Researcher: The target is a metalloregulator of the ArsR/SmtB family of transcription factors, from Gammaproteobacteria. Its sequence is: MNQIDISPLALFKCLAQDTRLKTLLLLSEKGPLCVCDLTESLKLSQPKISRHLADLRACQLVTDERRGKWVYYHLNPALPHWVTSVLNTTLNNNSEYLGEALSQLCCATTCD

The binder is a nanobody, numbered sequentially along its chain, and it starts as: QVQLQESGGGLVQAGGSLRLSCAASGRTFSKYNMGWFRQAPGKEREFVTAIAAYNGFTNYADSVKGRFTISRDNAKNTAYLQMNSLKPEDTAVYYCAGNSGWILYNSEFIDYWGQGTQVTVSS

What does the site look like?

Modeller: It takes in the target's helix end at S28 to K30, the loop from G31 to L33, nearby D37 and L105, strand residues R67 and Y72, and a helical face from H81 to N92. All structures and binding outcomes here are computed from modelled interfaces, not measured.

Researcher: The starting design is our baseline. What about N to S at position 33, Y to R at 54 and F to Y at 109?

Modeller: That scores far below the baseline. Binder N33 in CDR1 hydrogen-bonds to the backbone of target E29. Y54 in CDR2 lies against target K30, L33, D37 and L105, hydrogen-bonding to D37, and F109 in CDR3 rests on target S85 and N88. The variant has no reliable pose, so its contacts cannot tell us which edit matters.

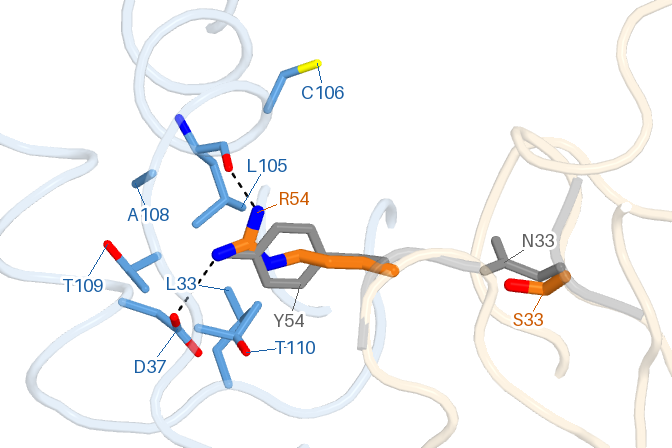
Y to R at 54 and N to S at 33, with old side chains gray, new ones orange and target residues, including L33, D37 and L105, blue. These views use one predicted model apiece and draw its polar contacts as dashes; some don't hold up in repeat predictions, and the text doesn't count them.

Researcher: And Y to D at position 54, E to Q at 108 and F to V at 109?

Modeller: It is predicted to bind far worse, again without a dependable pose. Binder E108 only grazes target H81 and S85, while the other two edits remove contacting rings. Aspartate at 54 might be repelled by target D37, though that is inference.

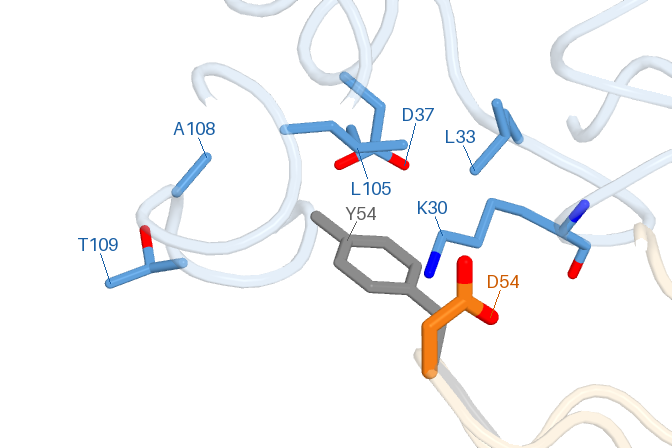
Y to D at 54, overlaid on the baseline pose, with target K30, L33, D37 and L105.

Researcher: Suppose we take N to F at position 33, Y to F at 54 and N to S at 106.

Modeller: The variant scores far below the baseline. Binder N106 originally touches and hydrogen-bonds to target H81, so all three edits alter hydrogen-bonding side chains. With no trustworthy placement, their effects cannot be separated.

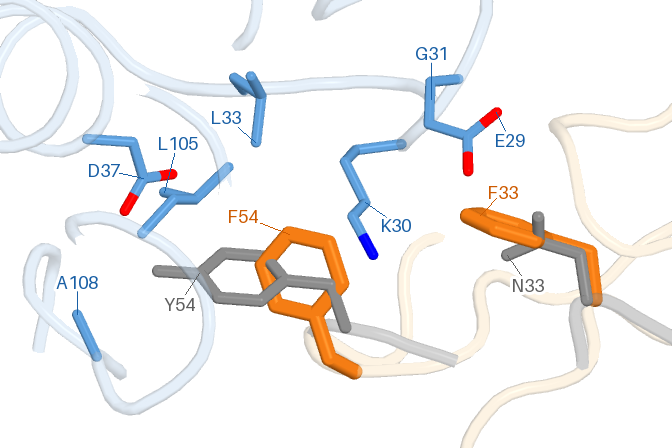
Y to F at 54 and N to F at 33, with target E29, K30, L33 and D37.

Researcher: What of N to M at position 55, F to W at 57 and W to N at 102?

Modeller: Predicted binding is far weaker, and the pose is uncertain. In the baseline, all three meet target P32: N55 hydrogen-bonds to its backbone, F57 lies against it along with target R67 and Y72, and W102 covers it and G31. W102 also pairs backbone to backbone with target S28 and E29. Reshaping so much around one loop may spoil the fit.

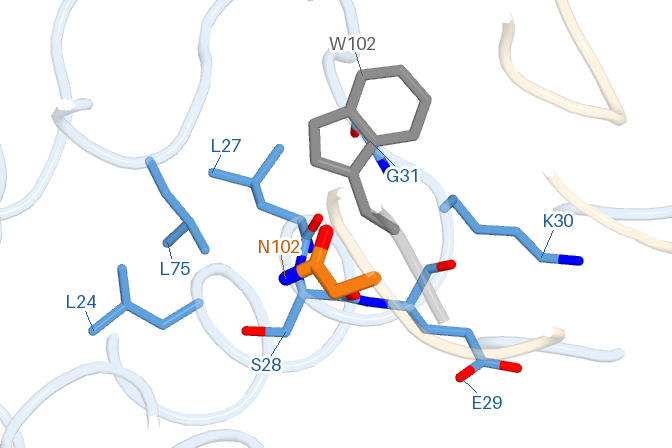
W to N at 102, overlaid on the baseline pose, with target S28, E29, K30 and G31.

Researcher: How about Y to L at position 54, F to Y at 57 and L to F at 104?

Modeller: It scores far below the baseline. The binder loses a ring at 54, gains a hydroxyl at 57 and grows bulkier at 104, where leucine touches target T84. No convincing pose emerges to explain the result, and the starting design remains the baseline.

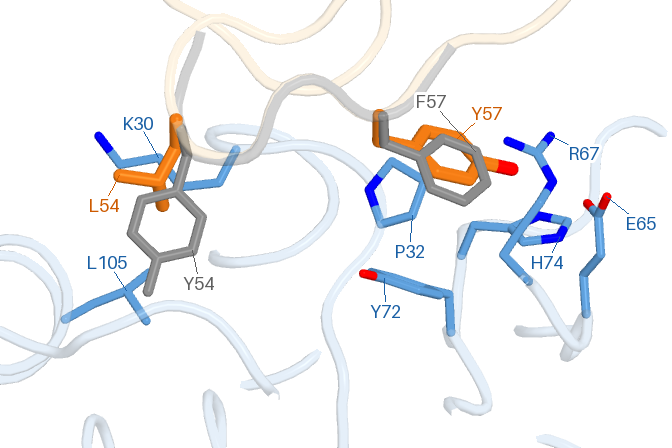
Y to L at 54 and F to Y at 57, overlaid on the baseline pose, with target K30, P32, R67 and Y72.

Researcher: Take Y to F at position 54, E to D at 108 and F to R at 109.

Modeller: This is predicted to bind better, and all three edits enter the baseline. Binder F54 gives up the hydrogen bond to target D37 but stays against K30, L33 and L105, suggesting that the ring matters more than the hydroxyl. The shorter D108 settles against target H81, while R109 leaves target S85 and N88 and only brushes N92. No edit earns the credit alone, but F54 evidently does not account by itself for round 3.

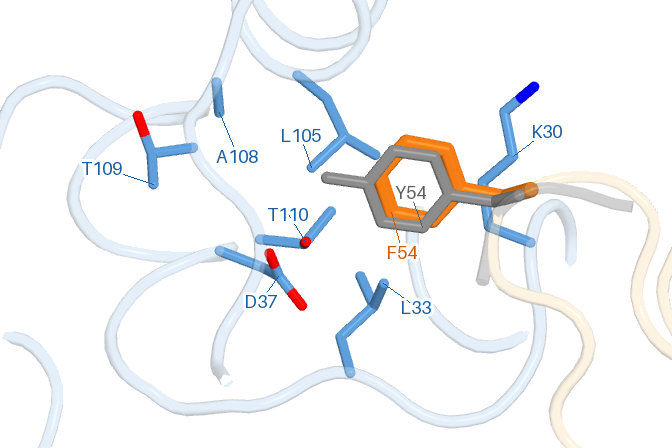
Y to F at 54, with target K30, L33, D37 and L105.

Researcher: What does L to N at position 104 do alone?

Modeller: It scores above the baseline and is carried forward. Binder L104 by now only skims target L75 and T84, and asparagine makes no lasting contact, so contacts don't explain the gain. A polar side chain may simply suit a position that buries so little.

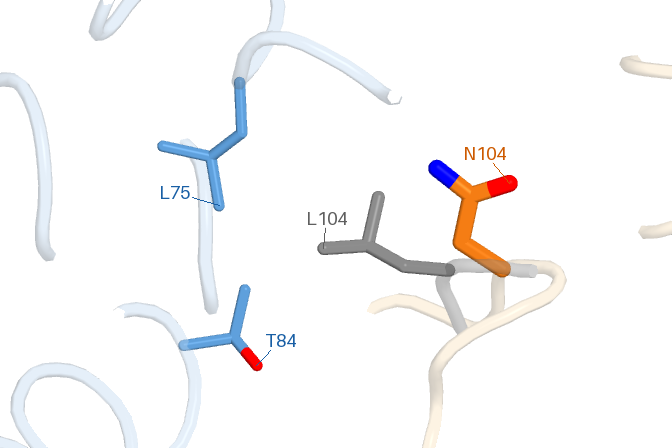
L to N at 104, with target L75 and T84.

Researcher: And N to K at position 55?

Modeller: It is predicted to bind more weakly, so N55 stays. Lysine trades the hydrogen bond to the backbone of target P32 for salt bridges with target D37 and D112 and a hydrogen bond to the backbone of target A108. Binder N106 also gains a hydrogen bond to the backbone of target P77. Exposed salt bridges often add little, and the short amide's hold on the loop may be worth more.

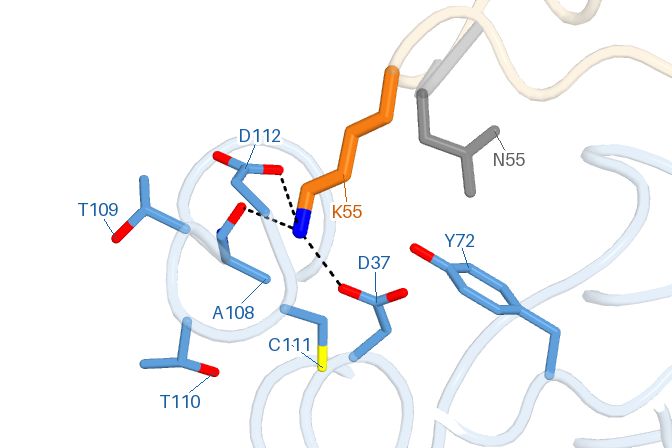
N to K at 55, with target D37, A108 and D112.

Researcher: Consider N to S at position 33, F to Y at 54 and D to E at 108.

Modeller: Together they score far below the baseline. Serine loses the binder's hydrogen bond to the backbone of target E29. Y54 regains the bond to target D37, but its packing narrows to L33 and L105, whereas F54 in this baseline also lies against D37 and T110. E108 keeps target H81 but lacks the hydrogen bond that D108 now makes to target S85. Any of these losses could contribute.

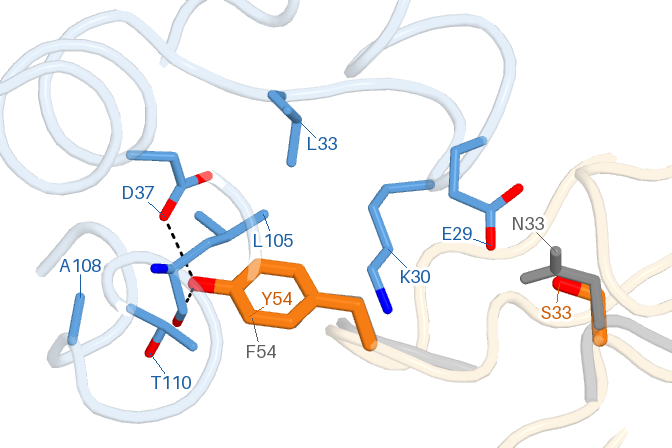
F to Y at 54 and N to S at 33, with target E29, L33, D37 and L105.

Researcher: What about F to Y at position 54, F to M at 57 and T to G at 58?

Modeller: That is predicted to bind worse, though the contacts change little. Y54 hydrogen-bonds to target D37 and loses T110, M57 still touches target P32, R67 and Y72, and G58 retains the backbone hydrogen bond to R67. Binder W102 even adds packing with target S28. Methionine and glycine are more flexible than what they replace, which could make the same contacts costlier.

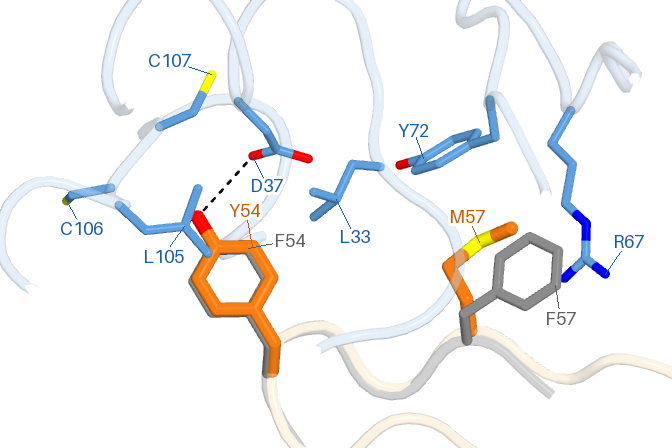
F to Y at 54 and F to M at 57, with target L33, D37, R67 and Y72.

Researcher: And F to R at position 54 by itself?

Modeller: It scores far below the baseline, with no reliable pose. Target D37 might seem to invite a positive charge, but the binder's ring also covers target L33 and L105, and arginine is probably a poor partner for those leucines. This edit could also have been enough to sink round 1.

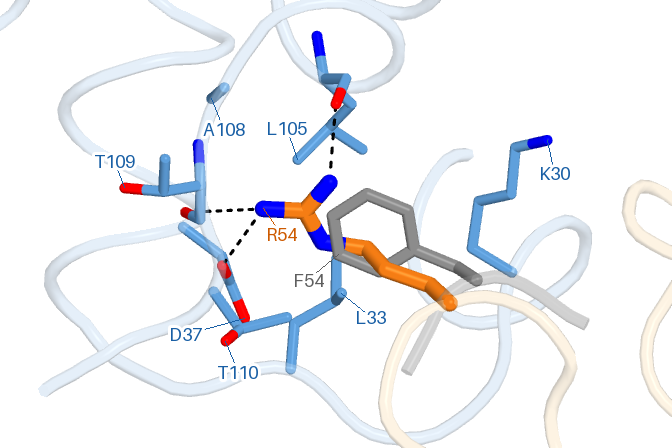
F to R at 54, with target K30, L33, D37 and L105.

Researcher: How do W to Y at position 102, Y to M at 105 and N to S at 106 fare?

Modeller: They are predicted to bind far more weakly. Y102 preserves the backbone pairing with target S28 and E29 and the packing on G31 and P32, and both it and binder F54 pick up target K30. M105 still touches target P77 but loses tyrosine's hydrogen bond to that backbone and its contact with target M1. S106 bonds to target L79 and H81, where asparagine was marginal, while binder D108 lets go of H81. The contacts don't clearly account for so large a drop.

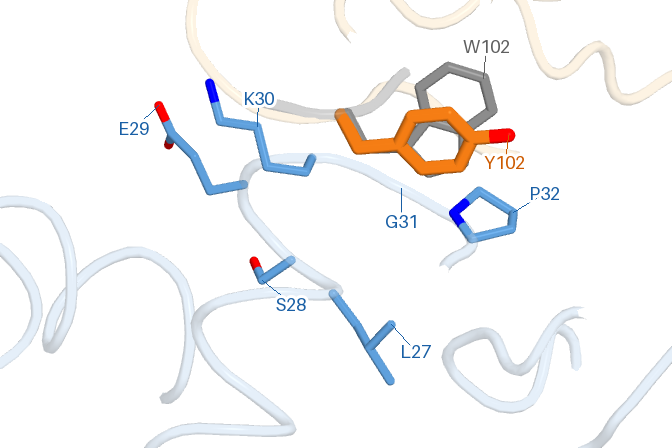
W to Y at 102, with target S28, E29, K30, G31 and P32.

Researcher: Say F to R at position 54, N to R at 55 and Y to S at 105.

Modeller: The score falls far below the baseline's, and the binder has no settled placement. The edits remove side chains that meet target L33, P32 and P77, respectively. Since R54 is so damaging alone, we learn little about the other two.

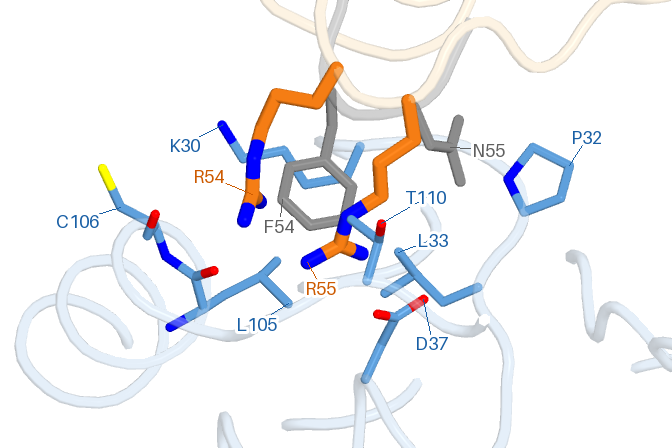
N to R at 55 and F to R at 54, overlaid on the baseline pose, with target P32, L33, D37 and L105.

Researcher: What about F to Q at position 54, F to Y at 57 and G to S at 101?

Modeller: Predicted binding is far worse, despite new hydrogen bonds: Q54 to the backbone of target L105, Y57 to target E65 and R67, T58 to R67, and S101 to target E29. Q54 touches target K30 and L105 but leaves L33, D37 and T110. Binder Y105 also loses its bond to target P77, and D108 its packing on target H81. The polar gains plausibly fail to repay the lost packing.

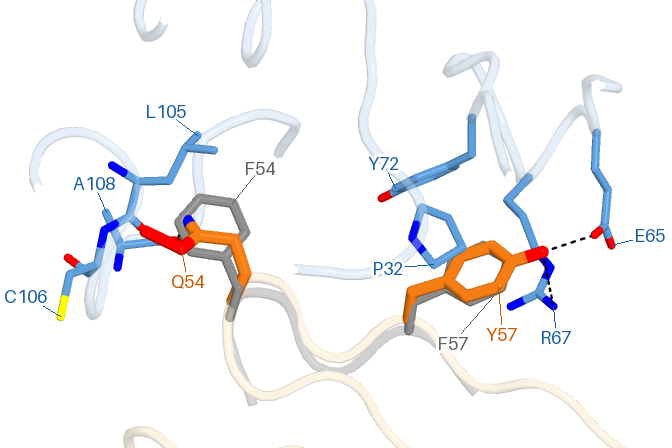
F to Q at 54 and F to Y at 57, with target P32, E65, R67 and L105.

Researcher: And F to R at position 54, N to L at 104 and R to Y at 109?

Modeller: This scores far below the baseline and yields no credible pose. Neither N104 nor R109 holds the target steadily in the baseline, whereas F54 covers the target's leucines. Losing that ring could suffice, although the edit at 104 also reverses an earlier gain.

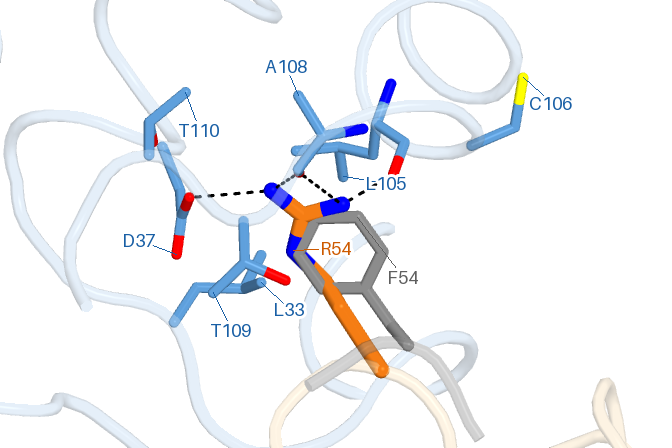
F to R at 54, with target L33, D37, L105 and T110.

Researcher: What about S to R at position 100, G to N at 101 and Y to F at 105?

Modeller: The variant is predicted to bind more tightly and becomes the baseline. R100, like serine, only brushes target E29. Where glycine hardly reached the target, N101 lies against E29 and L91 and hydrogen-bonds to N92. Binder I103 gains a backbone pairing with target S28, and F54 and W102 gain target K30. Meanwhile F105 leaves target M1 and P77, binder N33 loses its bond to E29, and D108 loses its bond and packing with H81. CDR3 may seat better near the helix end, but no edit is isolated.

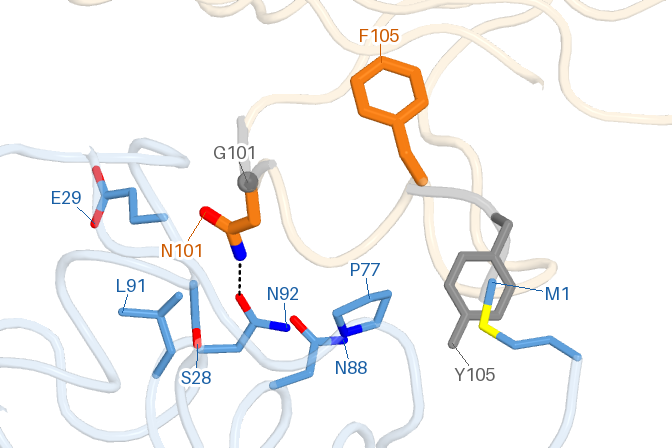
G to N at 101 and Y to F at 105, with target E29, P77, L91 and N92.

Researcher: And F to L at position 57, I to L at 103 and N to D at 106?

Modeller: It scores far below the baseline, without a dependable pose. Binder I103 nestles among target S28, L75, T84, L87 and N88, where leucine's different branching might fit poorly. But F57's ring against target P32 goes too, and D106 adds charge where asparagine only grazes target H81, so the cause stays open.

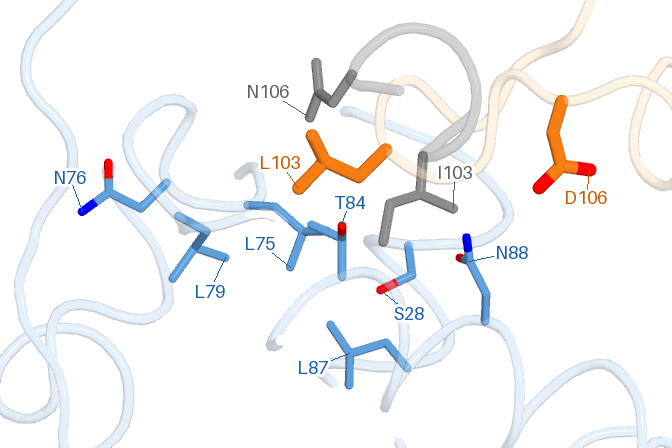
I to L at 103 and N to D at 106, with target S28, L75, T84 and L87.

Researcher: Which design comes out best overall?

Modeller: The one from round 16, which is predicted to bind far better than the start and has a confidently modelled interface. It carries F54, R100, N101, N104, F105, D108 and R109: QVQLQESGGGLVQAGGSLRLSCAASGRTFSKYNMGWFRQAPGKEREFVTAIAAFNGFTNYADSVKGRFTISRDNAKNTAYLQMNSLKPEDTAVYYCAGNRNWINFNSDRIDYWGQGTQVTVSS

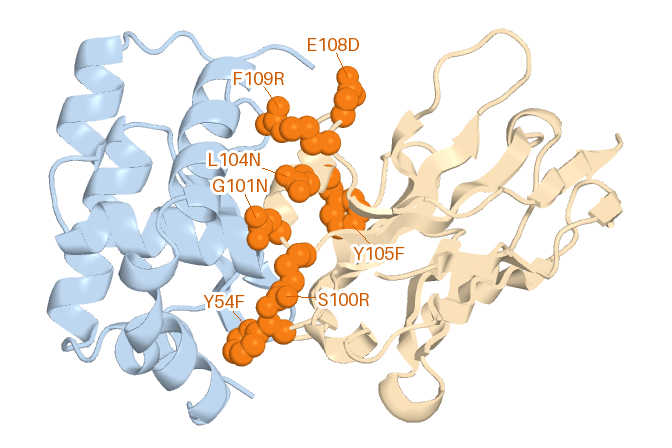
The final complex, with the target pale blue, the binder pale orange and side chains that differ from the start as orange spheres.

Researcher: So what does this target want from a binder?

Modeller: In CDR2, the predictions favor phenylalanine at 54 against target K30, L33 and L105, a short amide at 55 for the backbone of target P32, and a ring at 57 against target P32, R67 and Y72, with the backbone at 58 bonding to R67. In CDR3, they favor W102 over the target's loop and I103 against target L75, T84 and L87, both pairing with the backbone at S28. Asparagines flank them, N101 bonding to target N92 and N104, in the final model, to target N88.

Single edits support asparagine over leucine at 104 and argue against arginine at 54 and lysine at 55; the other preferences rest on contacts and combined edits. Overall, the predictions favor keeping the ring packing and backbone hydrogen bonds, and avoiding trading them for charges or extra polar contacts.